# Side-chain swaps in a minibinder against a PepSY domain protein

The target is a PepSY domain-containing protein from the Terrabacteria group, possibly one domain of a larger chain.

Target sequence: MEAKLGIIPVQEALAKYSALYPKDQLTKLQIEHEGPFLKYEMVGNDGQERHIYEFNAATEEVLKERSRPMKPKQKEPSRLARRALNTTNLLPLSEITEIALKQVPVDNPYQWELDRKKERTVWKVEIADQRGGAFYEVKVDAQDGTVVEYKVK

Starting binder, 89 residues: MEEKAKEIIEVQLKFLEKNAKDIKLIEEEGKLIFYFKSEFKGKEKKVERIIYLTPNTVSLEQYFIDEKGKKKFEFANLAPFEEFVEVYQ

Predicted structure:
């Protein structure tokens, strides 16, 4: 999927984030449009500070890098644990996208978001008709490919 | 590059003339902006469709515009030029 989009692989984006923030737990990764290109938006924390890191998904040009102190409630161990993504053994994005596309009558995936849903790390895939007019959202377990949610938007 | 922009304009106008009203086009360097009105759930909505032309790809972003002029993102598409045009053939 990444090769078709002309962007760096998700695993390279993860490695890039981990190199910058080696103590962080990731809480969000998003592939989305930014005008003429796709960007990665990555969010994580070290239990004290929340980090946002955005870059051009093709060129790796940094678009945003921001650090902010976490609020006291955000630092609670149970809240940190519930938001942390499991980034191990992720299925290929192409496989996730194929699973999502089988659920819907349209063929233009335009946004991917890795996020926490209860005990699962899931990909939320947004899909439209290429000309517009019909929109769907499919959540797929990032490790085992289980479809956990389907929504007509 | 002008030839690609002309072809994009042609296929977009053919599509929009069948599916929308009050079509306006603004041409900027590397960028085409279509304003039109379309029907959604029985109601007419104002739409902004922005098409970016790069050497190898076409990027589309679409927004609804509410009565106050606030933009609300609807969907996007990124494809090689030939694939983009083929969708509208």
């Amino acid at each position: 999927m990444e090769a078709k989009l002309g962007i760096i692989p998700v695993q390279e984006a993860l490695a890039k984030y981990s190199a910058l923030y080696p103590k962080d737990q990731l809480t969000k990764l998003q592939i989305e449009h930014e005008g003429p290109f796709l960007k990665y938006e990555m969010v994580g924390n070290d239990g004290q500070e929340r980090h946002i890191y955005e870059f051009n998904a093709a060129t790796e040009e940094v678009l945003k890098e921001r650090s902010r102190p976490m609020k006291p409630k955000q630092k609670e161990p149970s809240r940190l644990a519930r938001r942390a993504l499991n980034t191990t053994n992720l299925l290929p994005l192409s496989e996730i996208t194929e699973i999502a596309l089988k659920q819907v009558p349209v063929d233009n995936p335009y946004q991917w978001e890795l996020d926490r849903k209860k005990e699962r790390t899931v990909w939320k895939v947004e899909i439209a008709d290429q000309r517009g007019g019909a929109f769907y959202e499919v959540k797929v377990d990032a490790q085992d490919g289980t479809v956990v949610e389907y929504k007509v938007k | 590059m002008e030839e690609k922009a002309k072809e994009i304009i042609e296929v977009q106008l053919k599509f929009l003339e069948k599916n929308a009203k009050d079509i306006k086009l603004i041409e900027e360097e590397g960028k085409l902006i279509f304003y039109f009105k379309s029907e959604f759930k029985g109601k007419e909505k104002k739409v902004e469709r922005i098409i970016y032309l790069t050497p190898n790809t076409v990027s589309l972003e679409q927004y609804f515009i509410d009565e106050k002029g606030k933009k609300k993102f609807e969907f996007a598409n990124l494809a090689p030029f030939e694939e983009f045009v083929e969708v509208y053939q």

The target's site includes strand residues His33, Leu38, Asn108, Tyr110, Ala128 and Phe135, the Gly35–Pro36 loop, and a loop from Asp129 to Gly132. All structures are computer models, and every binding effect is predicted from them, not measured. Each mutant is built on the running best, and all swaps are in the binder.

## Glutamate 74 to phenylalanine, alanine 76 to leucine

This pair is evaluated for its effect on binding, and the prediction is strongly unfavorable. In the starting binder's fifth strand, Glu74 rests against target Phe135, while Ala76 meets target His33 and Tyr110. The mutant cannot be placed reliably. Crowding is plausible, since both side chains grow, but neither can be singled out.

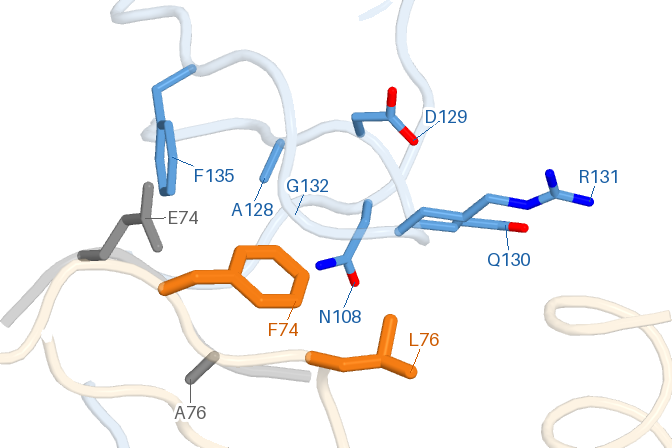
Glutamate 74 to phenylalanine and alanine 76 to leucine near target Asn108, Arg131 and Phe135, with old side chains gray, new ones orange and target residues blue. These views use one predicted model apiece and draw its polar contacts as dashes; the text follows the consensus of the predictions, so the two can differ.

## Phenylalanine 15 to leucine, arginine 49 to glutamine

With these swaps, the binder is predicted to hold the target far more loosely. Phe15, in the first helix, leans on target Arg131, and Arg49, in the third strand, hydrogen-bonds to that arginine's backbone. No dependable arrangement emerges for the mutant, perhaps because both supports change together.

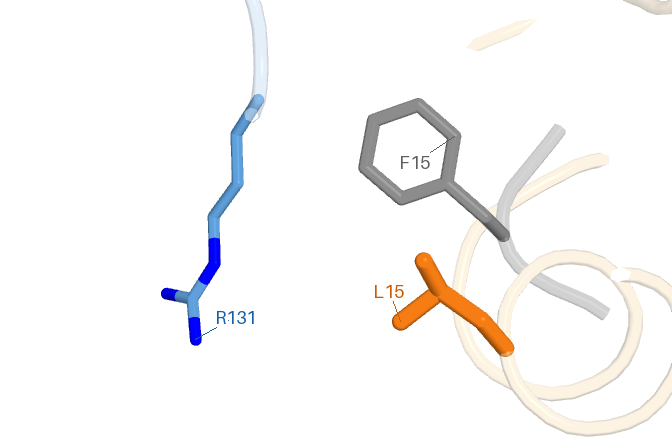
Phenylalanine 15 to leucine beside target Arg131.

## Phenylalanine 75 to tyrosine, tyrosine 88 to tryptophan

This mutant seems, in the model, to bind more strongly than the running best. Tyr75 keeps the old ring's contacts with target Tyr110, Ala128, Arg131, Gly132 and Phe135, and adds hydrogen bonds to the target backbone at Gln130 and Gly132. Trp88, in the second helix, meets target Arg131 as tyrosine did.

Binder residues 74 and 77 gain hydrogen bonds to target Tyr110 and Asn108, respectively, while Arg49 loses its bond. The added hydroxyl is an appealing explanation, though it is not tested alone. Both swaps carry forward.

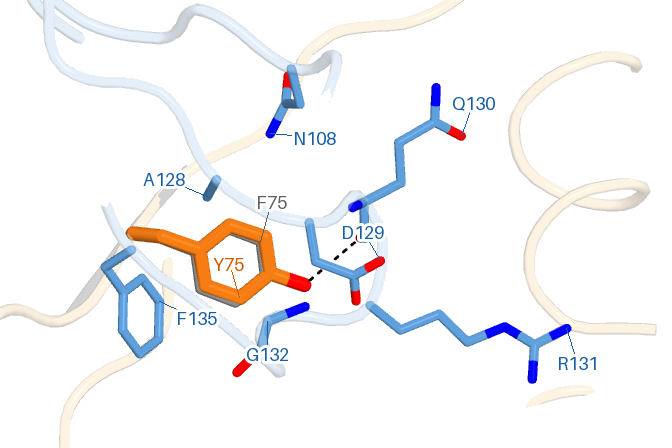
Phenylalanine 75 to tyrosine among target Ala128, Gln130, Arg131, Gly132 and Phe135.

## Threonine 54 to glutamine, asparagine 77 to valine

Against the running best, these swaps raise predicted affinity. Loop residue Thr54 only grazes target Pro36, whereas the longer glutamine settles against it. Valine, a good strand former, trades position 77's hydrogen bond to target Asn108 for contact with target Gln130.

Binder Phe40 now reaches target Gly133 and Phe135, and binder Lys41 bonds to the backbone of target Lys153, though binder Ser59 loses its bond to target His33. Broader contact may outweigh the lost bonds. Both swaps stay.

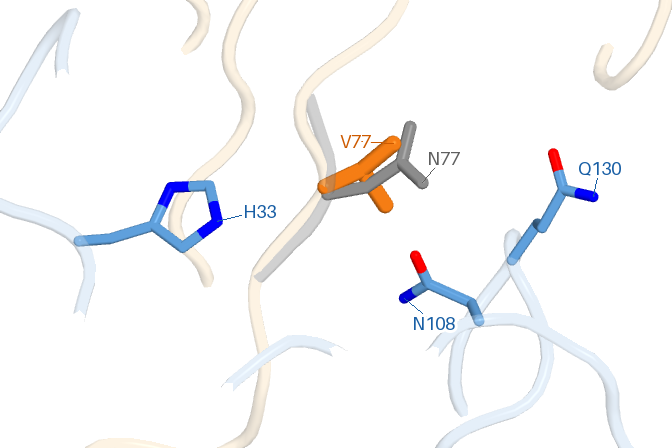
Asparagine 77 to valine near target His33, Asn108 and Gln130.

## Lysine 41 to asparagine, glutamate 74 to proline

I read this pair as a large predicted loss for binding. Loop residue Lys41 bonds to target Lys153, and Glu74 uses its backbone to bond to target Tyr110. The mutant's placement is uncertain. Proline lacks an amide hydrogen and distorts strands, and asparagine has less reach than lysine, so either could be responsible.

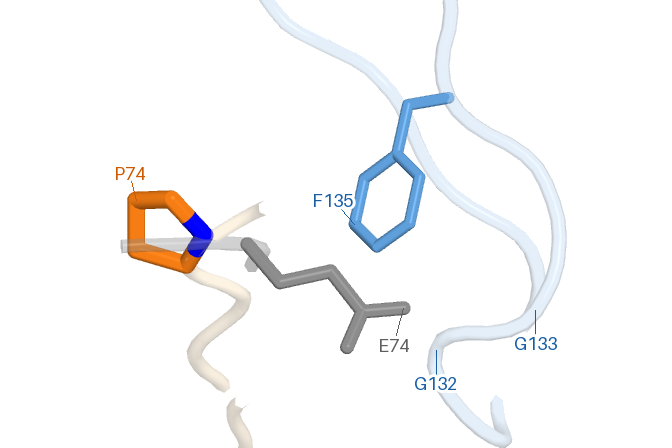
Glutamate 74 to proline near target Gly132, Gly133 and Phe135.

## Tyrosine 75 to glutamine, leucine 78 to methionine

The computed verdict on this pair is strongly unfavorable. Tyr75 supplies ring contact and hydrogen bonds, while Leu78, on the same strand, lies against target Leu38. The model offers no trustworthy complex. Glutamine can hydrogen-bond but probably cannot fill the ring's space, and methionine's share is unknown.

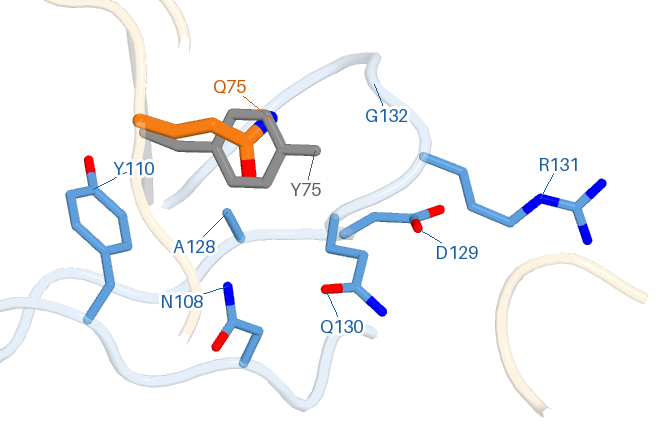
Tyrosine 75 to glutamine near target Tyr110, Ala128, Gln130 and Gly132.

## Glutamate 10 to lysine

As for this swap, the mutant is expected to bind much like the running best. Neither side chain at this first-helix position makes lasting contact with the target, which probably explains why reversing the charge matters so little. Glu10 stays.

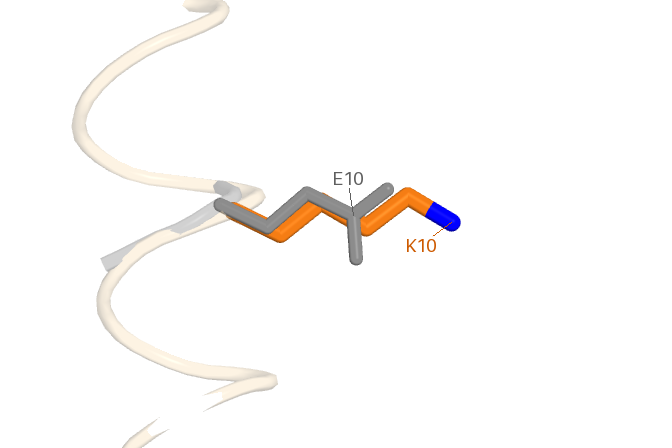
Glutamate 10 to lysine, with no target residue close enough to draw.

## Phenylalanine 15 to methionine, glutamate 74 to aspartate

This mutant appears, by prediction, to bind far less strongly than the running best. Met15 only brushes target Arg131, where the ring sat firmly. Asp74 keeps just a faint touch on target Phe135 and lacks the backbone bond to target Tyr110. Binder Phe40 and Lys41 also lose their contacts, suggesting a loosening that spreads beyond the swaps.

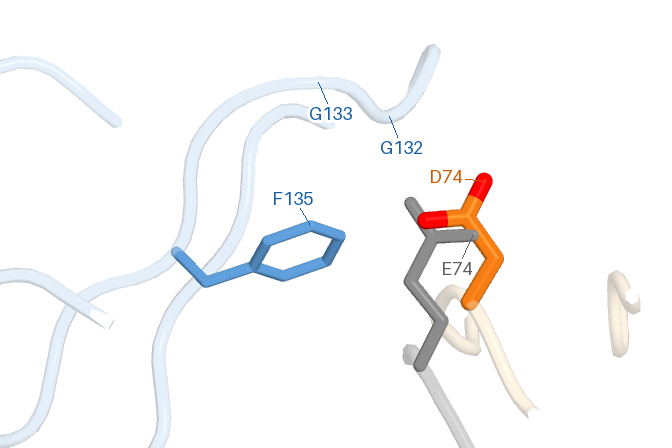
Glutamate 74 to aspartate near target Gly132, Gly133 and Phe135.

## Phenylalanine 15 to tyrosine, glutamine 54 to tryptophan

Relative to the running best, these swaps sharply lower modelled affinity. Tyr15 still meets target Arg131, and Trp54 still meets target Pro36. Yet binder Ser59 lets go of the target's Gly35–Pro36 loop, and binder Leu78 leaves target Leu38. The extra bulk may shift the binder enough to cost its other contacts.

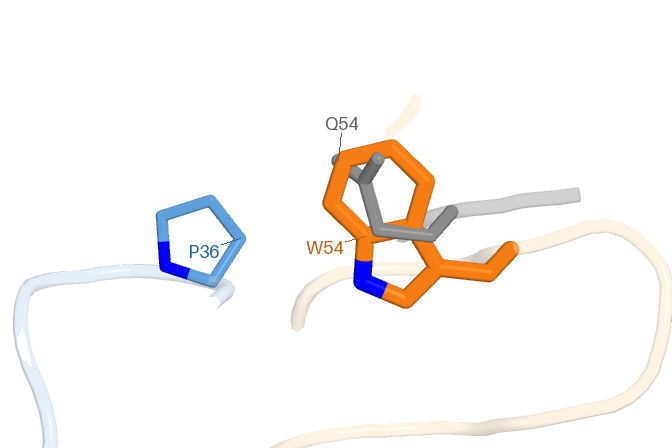
Glutamine 54 to tryptophan beside target Pro36.

## Lysine 41 to glutamate, leucine 78 to glutamine

As I see it, this pair is a heavy predicted loss. Glu41 loses the backbone bond to target Lys153, consistent with replacing a hydrogen-bond donor with an acceptor. Polar Gln78 abandons the hydrophobic target Leu38 and merely skims target His33 and Pro36. Binder Ser59 shifts its bond from target Gly35 to Pro36.

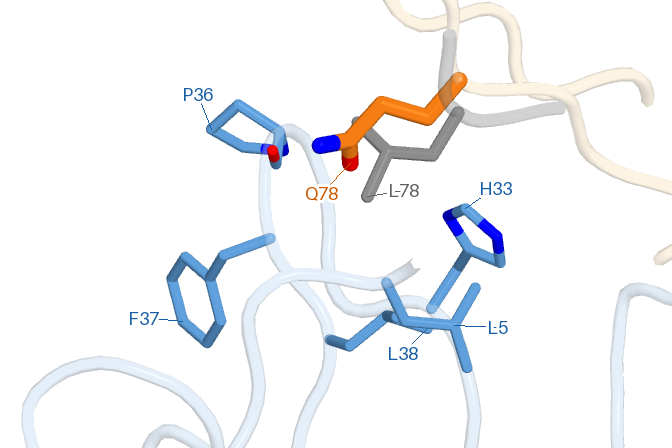
Leucine 78 to glutamine near target Leu5, His33, Pro36 and Leu38.

## Asparagine 56 to glutamate, glutamate 74 to asparagine

Assessed for binding, this pair receives a favorable prediction. Loop position 56 has no persistent target contact before or after. Asn74 preserves the backbone bond to target Tyr110 and the contact with target Phe135. Binder Phe40 loses target Gly133, and binder Tyr75 loses target Arg131, so the contacts do not explain the gain.

Asparagine is about aspartate's size, so shortness alone is unlikely to explain the earlier Asp74 mutant. Both swaps carry forward.

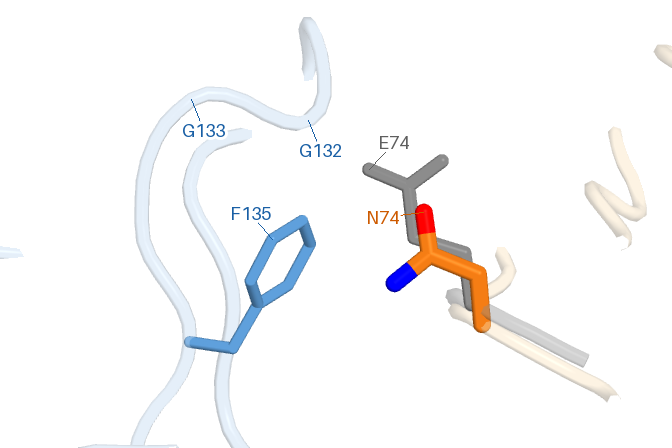
Glutamate 74 to asparagine near target Gly132, Gly133 and Phe135.

## Tyrosine 52 to glutamate, valine 77 to leucine

Here the binder is predicted to grip the target much more loosely. Tyr52, in the third strand, covers target Gly35 and Pro36, whereas glutamate retains only the proline. Leu77 meets target Asn108 instead of Gln130. Binder Ser59 and Tyr75 lose their bonds to target Gly35 and Gly132, respectively, although Tyr75 regains target Arg131. A flat ring may suit the glycine–proline surface better than a charge.

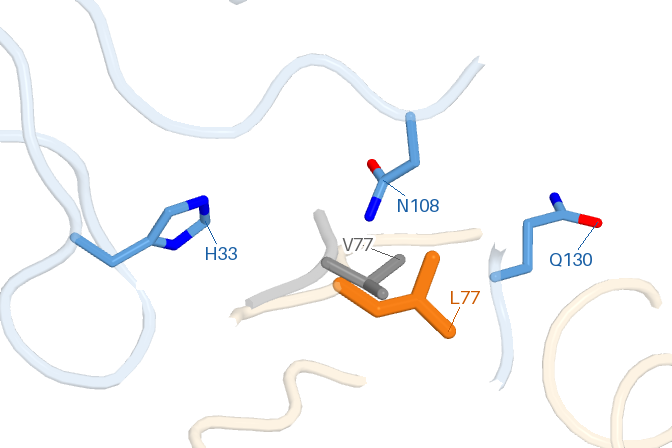
Valine 77 to leucine near target His33, Asn108 and Gln130.

## Tyrosine 75 to arginine

The model suggests that this mutant binds far less strongly than the running best. Tyrosine nestles among target Tyr110, Ala128 and Phe135 while bonding to the neighboring loop. With arginine, no convincing complex forms. This lone swap shows that the position matters, probably because a flexible, charged chain fits poorly where an aromatic ring sits.

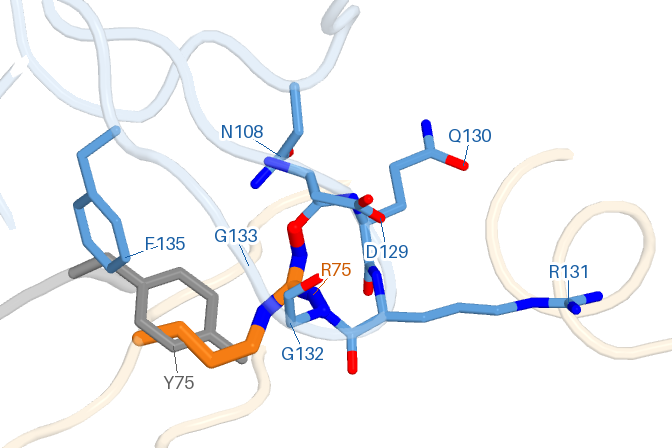
Tyrosine 75 to arginine near target Gln130, Arg131, Gly132 and Phe135.

## Glutamate 61 to aspartate, valine 77 to threonine

Taking the running best as baseline, these swaps lower predicted affinity. Glu61, in the fourth strand, lies against target His33 and Gly35 and bonds to the glycine's backbone. The shorter aspartate keeps only the bond. Thr77, shaped like valine, still meets target Gln130. Binder Ser59 and Leu78 lose their contacts too, so reduced reach at 61 is a plausible but unproven cause.

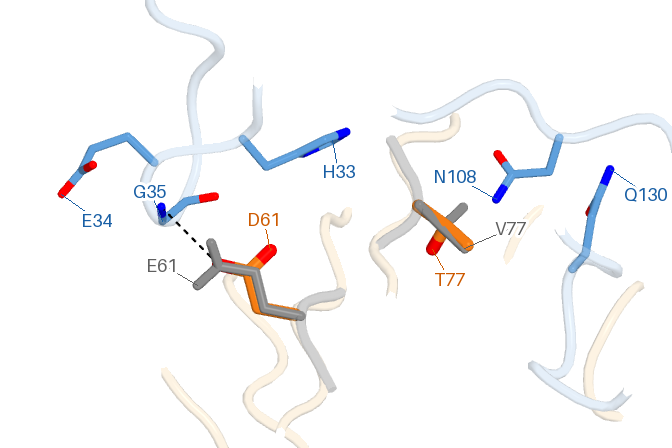
Glutamate 61 to aspartate and valine 77 to threonine near target His33, Gly35 and Gln130.

## Alanine 76 to glycine

To my eye, this swap is a predicted gain for binding. Removing the methyl group ends contact with target His33 and Tyr110 but preserves the backbone bond to target Asn108. Lost contact does not itself explain a gain. Glycine may relieve crowding or let the strand adjust, which would also fit the poor showing of the Leu76 mutant. Gly76 carries forward.

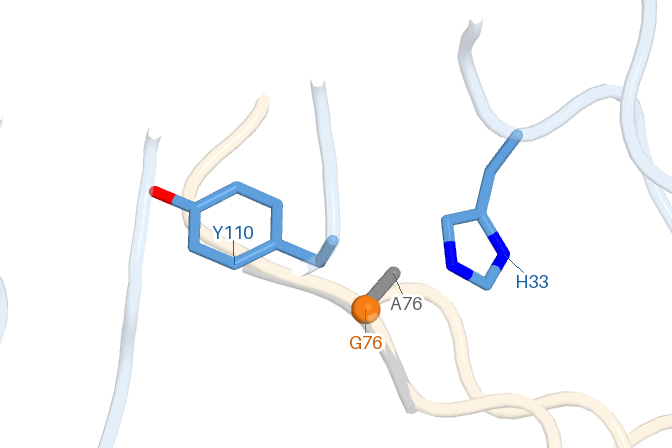
Alanine 76 to glycine beside target His33 and Tyr110.

## Phenylalanine 73 to isoleucine

Evaluated on its own, this swap gets a strongly unfavorable prediction. Phe73, in the fifth strand, sits against target His33 and Tyr110, and the mutant has no reliable placement. Isoleucine is also hydrophobic, so these target rings probably need a broad, flat partner.

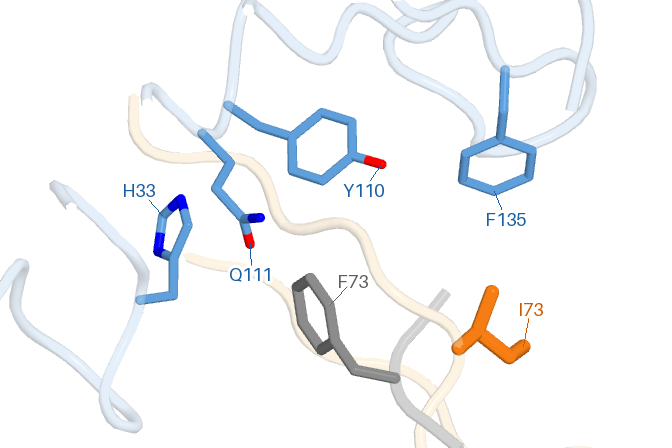
Phenylalanine 73 to isoleucine near target His33, Tyr110, Gln111 and Phe135.

## Phenylalanine 40 to leucine, glutamate 61 to phenylalanine

With this pair, binding is expected to be far looser. Leu40, in the second strand, loses the ring's contact with target Phe135. Phe61 still meets target His33 and Gly35, but its side chain cannot hydrogen-bond, and the bond to the glycine disappears. Binder Gln54 also leaves target Pro36. Either swap could drive the loss.

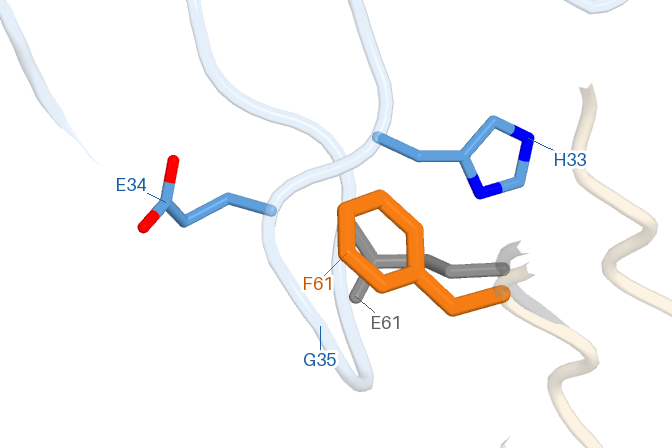
Glutamate 61 to phenylalanine near target His33, Glu34 and Gly35.

## What this target wants from a binder

The overall best is the Gly76 mutant, which also carries Gln54, Glu56, Asn74, Tyr75, Val77 and Trp88. It is predicted to bind far better than the start, with a confidently modelled interface.

Final sequence: MEEKAKEIIEVQLKFLEKNAKDIKLIEEEGKLIFYFKSEFKGKEKKVERIIYLQPETVSLEQYFIDEKGKKKFNYGVLAPFEEFVEVWQ

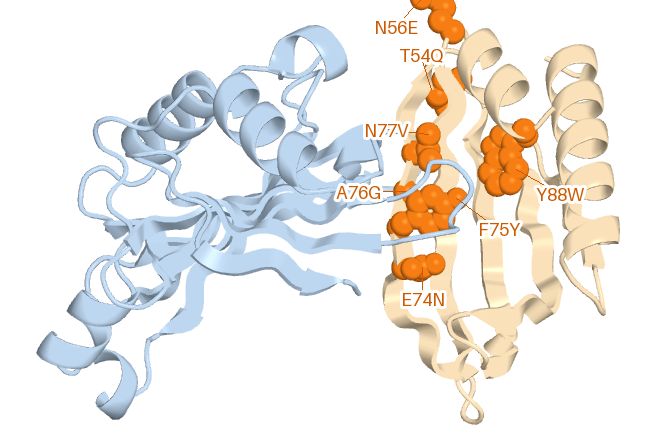
The final complex, with the target pale blue, the binder pale orange and side chains that differ from the start as orange spheres.

The predictions favor an interface centered on the binder's fifth strand. Single swaps give the clearest guidance: an aromatic ring at 73 against target His33 and Tyr110, a ring at 75, where tyrosine also bonds to the target's Gln130–Gly132 loop, and glycine at 76. Paired swaps more tentatively support asparagine at 74, compact valine at 77 and hydrophobic leucine at 78.

Around that strand, the favored binder sets Phe15 and Trp88 against target Arg131, Phe40 against target Phe135, and Lys41 toward the backbone of target Lys153. Its Tyr52, Gln54, Ser59 and Glu61 hold the target's Gly35–Pro36 loop through close contact and hydrogen bonds.

The predictions argue against replacing interface rings with aliphatic or charged side chains. With less certainty, they discourage bulk at 76, proline at 74, tryptophan at 54 and swaps that cost Ser59 its bond to target Gly35.